Editing a minibinder against dihydroneopterin aldolase

The target is dihydroneopterin aldolase from Alphaproteobacteria: MPESNLKRHFQLYGIEVICSIGIHQFERDAPQRILIDLDVHLDPDKEPSADNIKEALDYDTVRSAVLELSKSTHFDLQETLARQIFDLVLKMPTVIGVSVRTCKPDVYSDIREAAYILSNC

The starting binder is: GKKKKKGKKRTEEEKEEELEDLAREVEHFLHQAEALFARLQRLMKRGDPESRRLFRRDARFFAEWLERASESLLRYAEEILQ

Backbone model:
């Protein structure tokens, strides 16, 4: 049976956080909007066996951890923020792959999104 | 970058580099301000209830951002002019 070829993932798109990020001094004092999109790939062999949140990855926990991390310190680079989010989420139970997109929507009027993607999936 | 605490004696070359850095800071501030304003203009053009709500939220954010960013630039300029 091809059931063993199933793939499972969550998408948490459009997470908005006010983040201290950038290499310029004023960016340390005037945080800006960052949009974060996550794809979180889950072990197909660990699908919940019952209709019970205790058997599933809780996306509220994922969301809260990402927000806390993003607000925890100043980041000079989107690469650093993205790497730390990636590492944080990849360590969570049942997670086998992560794609992180960080986006600065408010840096240039003629560029709608200055975005960086880090992914193993 | 590496940062060295400078005394009150700075060379003319160091003063010139600081002014160039301040100019770059102002340039990037203006780019972000323009991007935020362009967003407000787009929301105003739409006119639907959700766009009006976002306009009010983002206008408040823009005003607060301007205050913080301009204060930061002023402090930096004051340090350079010593």
């Amino acid at each position: 049976m091809p059931e063993s070829n199933l793939k499972r993932h969550f998408q948490l798109y459009g997470i908005e956080v006010i983040c201290s990020i950038g290499i310029h001094q004023f960016e340390r004092d005037a945080p800006q909007r960052i949009l974060i999109d996550l794809d979180v790939h889950l072990d197909p062999d660990k699908e919940p066996s019952a209709d019970n949140i205790k058997e599933a990855l809780d996306y509220d926990t994922v969301r809260s951890a990402v927000l806390e991390l993003s607000k925890s310190t100043h980041f000079d680079l989107q690469e650093t923020l993205a790497r730390q989010i990636f590492d944080l989420v990849l360590k969570m139970p049942t997670v086998i792959g992560v794609s992180v997109r960080t986006c600065k929507p408010d840096v240039y009027s003629d560029i709608r999104e200055a975005a960086y993607i880090l992914s193993n999936c | 970058g590496k940062k060295k605490k400078k005394g009150k004696k700075r060379t003319e070359e160091e003063k010139e580099e600081e002014l160039e850095d301040l100019a770059r800071e102002v340039e990037h501030f203006l780019h972000q301000a323009e991007a935020l304003f362009a967003r407000l203009q787009r929301l105003m053009k739409r006119g639907d209830p959700e766009s009006r709500r976002l306009f009010r939220r983002d206008a408040r954010f823009f005003a607060e951002w301007l205050e913080r960013a301009s204060e930061s630039l002023l402090r930096y300029a004051e340090e350079i002019l010593q």

All structures and binding effects described here are computed predictions, and none has been measured.

The first variant is F29Y/A35K/R57Y. In the starting binder, Phe29 rests against target Phe26, Ala35 sits against target Asp106 and Tyr108, and Arg57 forms a salt bridge with target Glu16. For this variant, we'd expect binding to be far weaker than the starting design's. No reliable bound arrangement emerges. Lysine may crowd a space suited to alanine, and tyrosine cannot replace arginine's charge, but the effects cannot be separated.

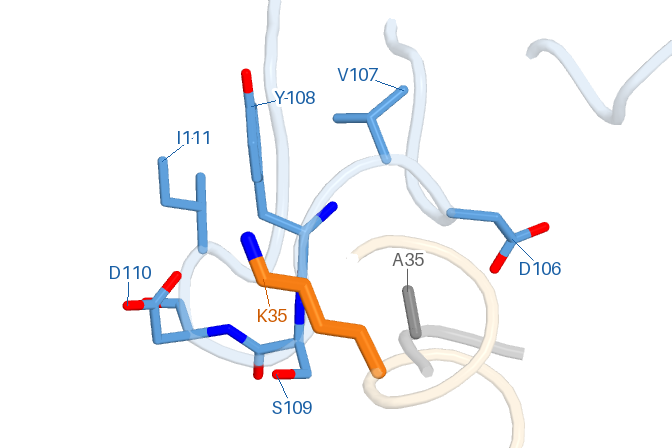
A35K overlaid on the starting pose near target Asp106 and Tyr108, with the old side chain gray, the new one orange and target residues blue. The close-ups each come from a single predicted structure, whose polar contacts are dashed; the text counts only contacts that most of the models share.

The starting binder remains the working design, the best so far, and receives Q32F/A35N/R39E. Its Gln32 touches target Phe26 and hydrogen-bonds to target Glu27, Ala35 meets target Asp106 and Tyr108, and Arg39 lies against the like-charged target Arg33. This variant should bind much less avidly than the working design. The model cannot place it with confidence. Enlarging two side chains on neighboring helical turns may prevent a close approach.

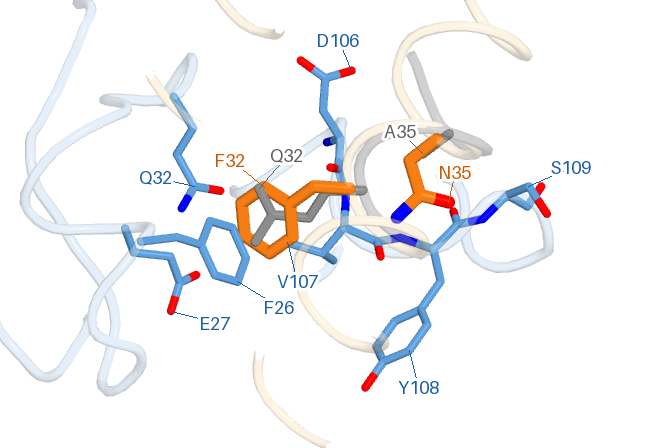
Q32F and A35N overlaid on the starting pose near target Phe26, Glu27, Asp106 and Tyr108.

Next comes E25G/L36M. Binder Glu25 touches target His24 and Gln25 and hydrogen-bonds to the backbone of target Gln25 and Phe26, while binder Leu36 touches target Asp106. The pair probably impairs binding severely. Again the binder's position is uncertain. Glycine gives up the side-chain hydrogen bonds, but whether that causes the decline is unclear.

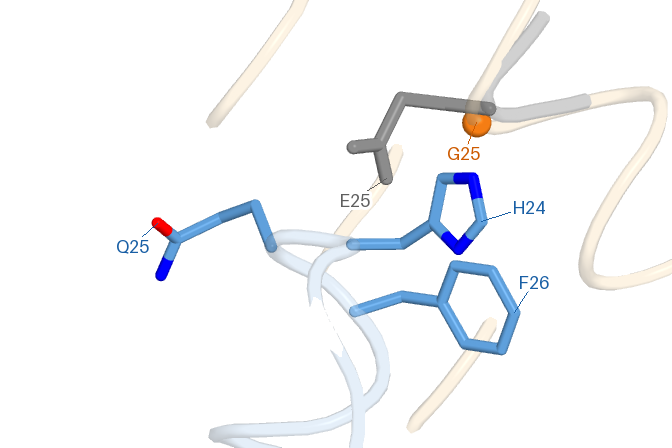
E25G overlaid on the starting pose beside target His24, Gln25 and Phe26.

H28Q/E34D/L36M changes three residues of the binder's first helix. His28 lies against target His24 and Phe26, Glu34 hydrogen-bonds to target Ser109, and Leu36 meets target Asp106. Against the working design, the prediction is stronger binding. All three replacements keep their partners, and binder Trp65 gains a hydrogen bond to the backbone of target Ala30. These modest changes may let the helices settle more closely, though none can be credited alone. This variant becomes the working design.

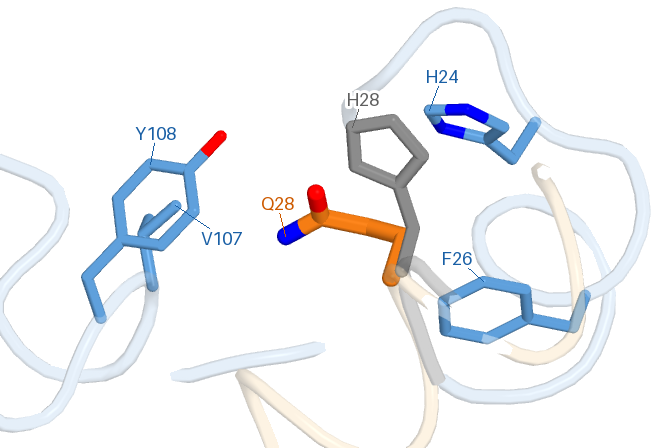
H28Q beside target His24, Phe26, Val107 and Tyr108.

E25D/M36L/E79D shortens the binder glutamate at target His24, Gln25 and Phe26, restores leucine beside target Asp106, and alters Glu79, which has no lasting target contact. Here we'd expect binding on par with the working design's. Binder Asp25 keeps contact with target His24 and a hydrogen bond to the backbone of target Gln25, although the bond from binder Trp65 disappears. Leucine and methionine seem similarly acceptable at position 36. The edits are not carried forward.

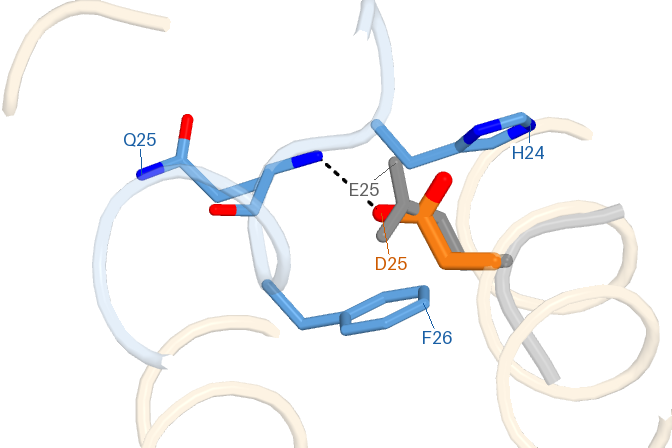
E25D beside target His24, Gln25 and Phe26.

In E25D/H31Y/R68P, the same shortening of Glu25 accompanies edits to binder His31, which touches target Tyr108, and binder Arg68, which touches target Ala30. This binder should hold the target less avidly than the working design. Tyr31 and Pro68 keep those partners and Asp25 hydrogen-bonds to target His24, but the binder's Trp65 again loses its hydrogen bond. Since E25D was tolerated before, suspicion falls on the other edits, especially proline, which lacks the backbone NH needed within a helix.

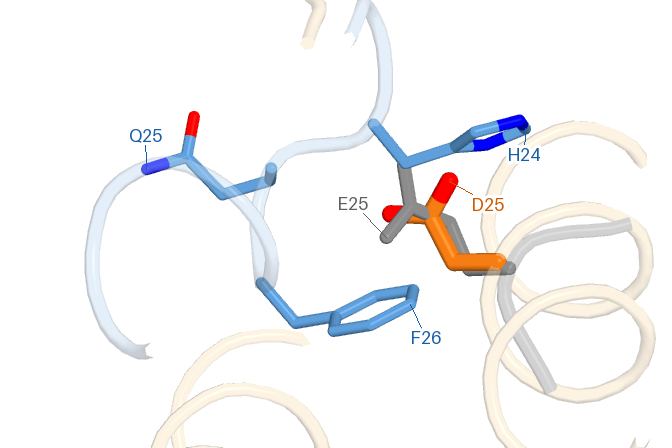
E25D near target His24, Gln25 and Phe26.

F29V/R39E replaces the binder's aromatic ring against target Phe26 and reverses its charge beside target Arg33. This probably impairs binding greatly. Val29 still reaches target Phe26, but binder Leu73 no longer does, and Glu39 forms no lasting contact. Valine likely covers the target's ring less well, and an opposite charge evidently does not guarantee a salt bridge.

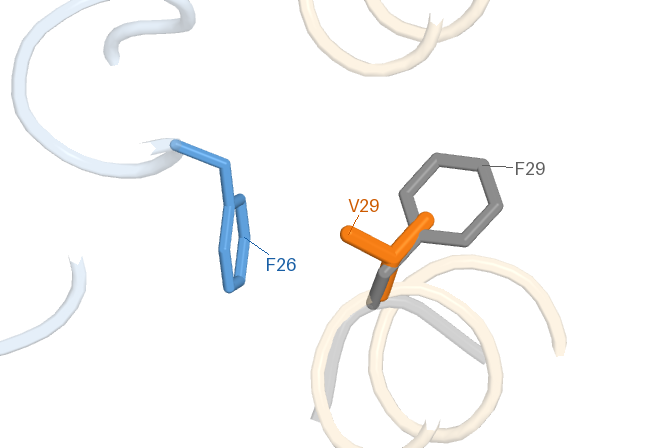
F29V beside target Phe26.

Q32M/A59S alters binder Gln32, which touches target Phe26 and hydrogen-bonds to target Glu27, and binder Ala59, which makes no steady contact. Compared with the working design, predicted binding is stronger. Met32 gives up the hydrogen bond but touches the target's Phe26, Glu27, Gln32 and Val107, while Ser59 stays out of contact. A flexible, nonpolar chain filling the space between target Phe26 and Val107 is the likelier explanation, although it is not tested alone. Both edits join the working design.

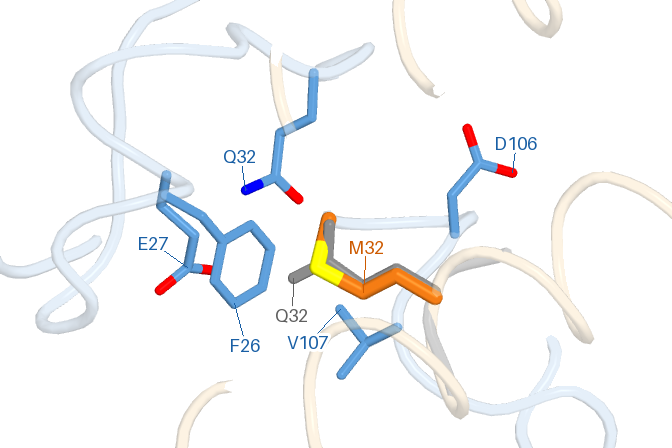
Q32M among target Phe26, Glu27, Gln32 and Val107.

The next variant is E25Q/Q28R/M36R. Binder Glu25 now hydrogen-bonds to target His24 as well as the nearby backbone, Gln28 touches target His24 and Phe26, and Met36 touches target Asp106. We'd expect weaker binding than the working design's. Arg28 forms a salt bridge with target Glu27 but approaches the positive target Lys104, and Arg36 touches Asp106 without forming one. Gln25 makes no hydrogen bonds, and the binder loses contacts from Met32 and Trp65. The long arginines may disturb packing more than a salt bridge can repay.

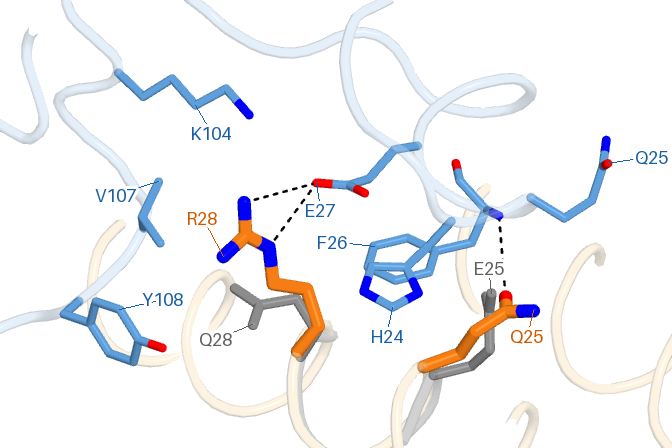
Q28R and E25Q near target His24, Phe26, Glu27 and Lys104.

E25Q/Q28H/D34E neutralizes binder Glu25 and restores the original residues in place of Gln28, which lies on target His24 and Phe26, and Asp34, which hydrogen-bonds to target Ser109. The resulting binder should attach far less avidly than the working design. Gln25 and His28 touch only target Phe26, Glu34 loses its partner, and binder Met32 leaves target Glu27 and Val107. Losses at both ends suggest that the first helix has shifted, perhaps because Gln28 and Asp34 help seat it.

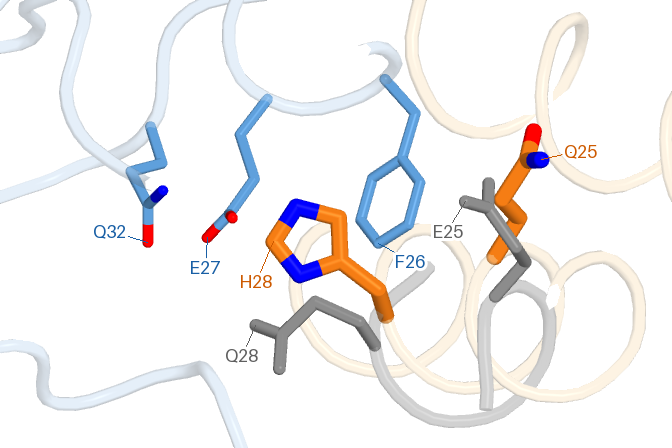
Q28H and E25Q near target Phe26, Glu27 and Gln32, with the earlier binder overlaid on the new pose.

E25L/R57Y replaces two charged binder residues: Glu25, with its hydrogen bonds around target His24, and Arg57, paired with target Glu16. These edits probably weaken binding considerably. Leu25 touches target His24 and Phe26 without hydrogen bonding, Tyr57 finds no steady partner, and binder Leu73 loses target Phe26. The missing salt bridge is a plausible cause, though leucine may also fit poorly.

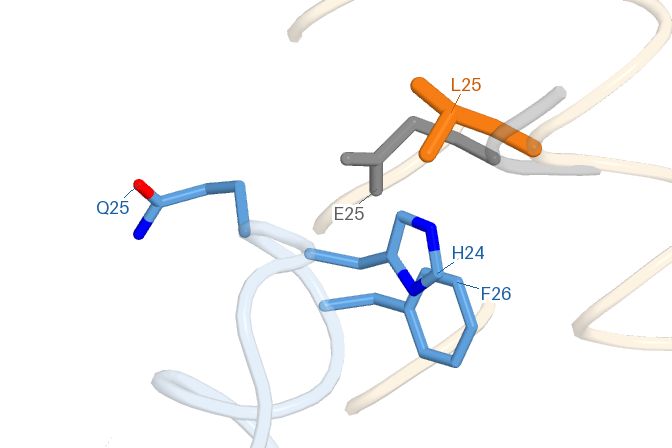
E25L beside target His24, Gln25 and Phe26.

E25D/K45R preserves both charges, at binder Glu25 beside target His24, Gln25 and Phe26, and at Lys45, which has no steady contact. Relative to the working design, predicted binding is about equivalent. Asp25 touches target His24 and Phe26 but makes no hydrogen bonds, and Arg45 remains out of contact. The glutamate's hydrogen bonds therefore seem to contribute little here. The working design is unchanged.

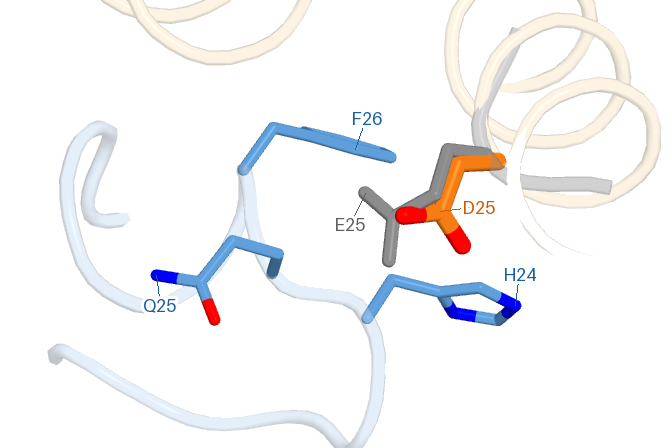
E25D next to target His24, Gln25 and Phe26.

In R24M/F29Y/R57E, the binder residues replaced are Arg24, which grazes target His24, Phe29, which lies on target Phe26, and Arg57, the partner of target Glu16. We'd expect much weaker binding than the working design's. No dependable complex is predicted. Glu57 would face a like charge, and the hydroxyl of Tyr29 may be hard to accommodate in a nonpolar contact.

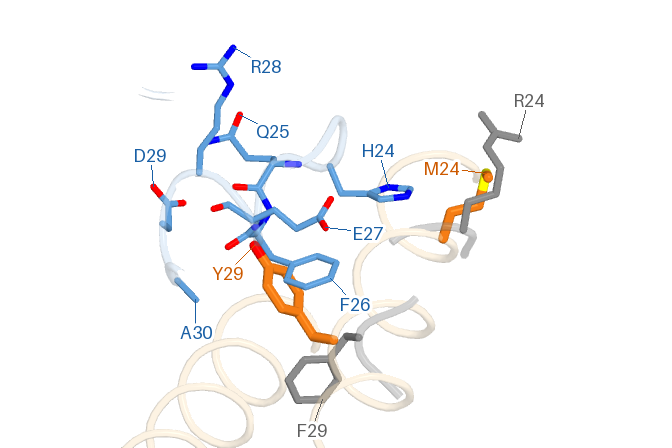
F29Y and R24M overlaid on the working design's pose near target His24 and Phe26.

M36Q/R39K edits binder Met36, against target Asp106, and Arg39, against target Arg33. This variant should bind far less avidly than the working design. Its placement is unresolved, so contacts offer no explanation. Position 36 may need a nonpolar chain, or arginine's flat guanidinium group may pack against target Arg33 in a way that lysine cannot.

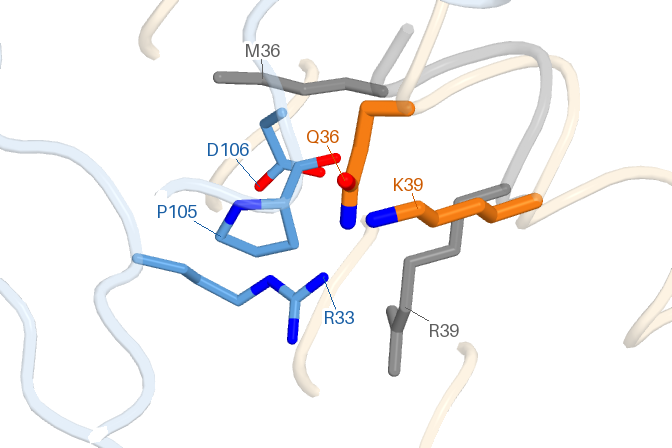
R39K and M36Q overlaid on the working design's pose near target Arg33, Pro105 and Asp106.

A35M/S72L enlarges two small binder residues. Ala35 sits against target Asp106 and Tyr108, while Ser72 touches target Phe26 and hydrogen-bonds to target Asp29. The pair probably impairs binding severely. The model finds no convincing way to seat the binder. Crowding is a likely reason at either site, and leucine also lacks serine's hydroxyl.

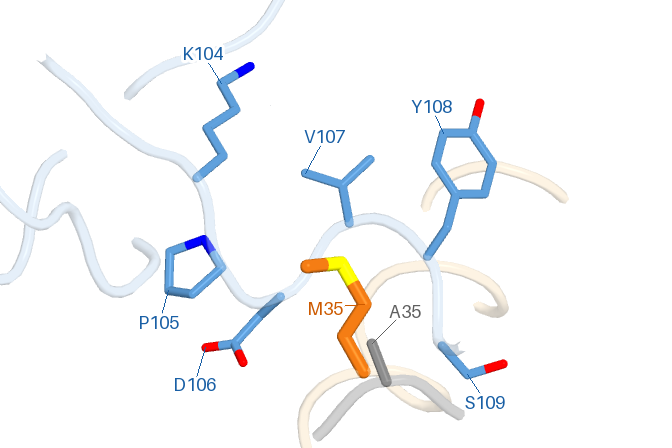
A35M overlaid on the working design's pose near target Asp106, Val107 and Tyr108.

E25G/Y76Q removes the side chain of binder Glu25, which hydrogen-bonds to target His24 and the backbone of target Gln25 and Phe26, and replaces binder Tyr76, which has no steady contact. Against the working design, the prediction is stronger binding. Gly25 only brushes target His24 and Phe26, and Gln76 grazes target Gln25. Binder Gln28 gains a hydrogen bond to the backbone of target Val107, and binder Asp34 packs against target Ser109, although Met32 loses target Glu27. Less bulk may let the first helix settle differently. Since E25G fared badly earlier, its effect seems to depend on the surrounding sequence. Both edits are kept.

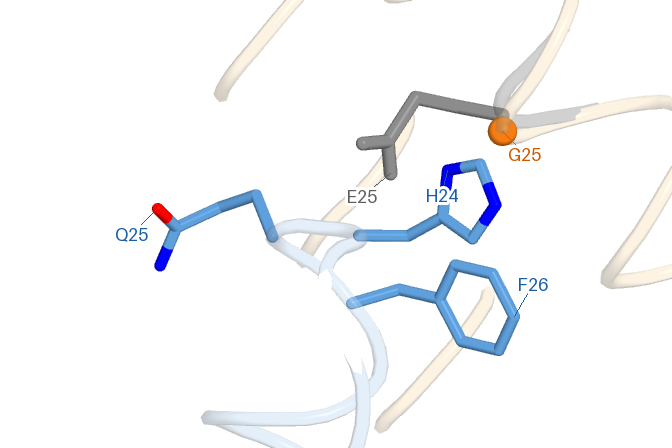
E25G beside target His24, Gln25 and Phe26.

This variant is the best overall. It carries E25G/H28Q/Q32M/E34D/L36M/A59S/Y76Q and is predicted to bind far more strongly than the starting design, with a confidently modelled interface.

Its sequence is: GKKKKKGKKRTEEEKEEELEDLARGVEQFLHMADAMFARLQRLMKRGDPESRRLFRRDSRFFAEWLERASESLLRQAEEILQ

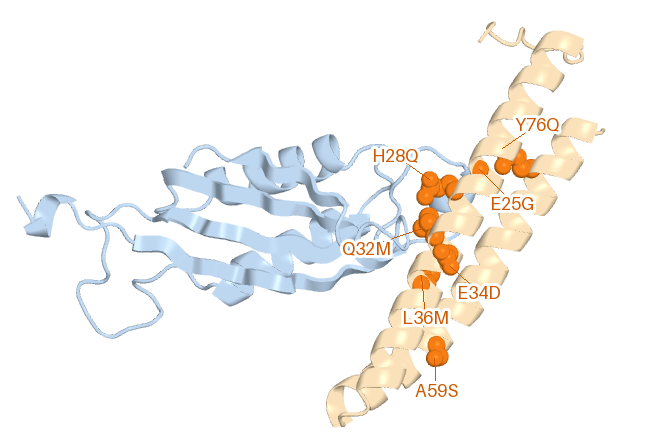
The final complex, with the target pale blue, the binder pale orange and side chains that differ from the start as orange spheres.

For this target, the predictions favor a largely nonpolar enclosure around its Phe26, built from the binder's Phe29, Met32, Trp65, Ala69 and Leu73. Flexible Met32 also reaches target Val107. Along the target stretch from Asp106 to Ser109, they favor a small Ala35, methionine or leucine at 36, and compact hydrogen-bonding groups: binder Gln28 for target Val107 and Tyr108, and binder Asp34 for target Ser109. On the second helix, they favor keeping Arg57 opposite target Glu16, with Ser72 and Arg75 facing target Asp29.

Because the edits come in groups, the cautions are inferences. The predictions argue against bulk at binder positions 35 and 72, proline within the second helix, and replacement of Phe29, Arg57 or even Arg39, despite its like-charged neighbor. Position 25 can do without hydrogen bonds, and accepts aspartate or, in a suitable setting, glycine.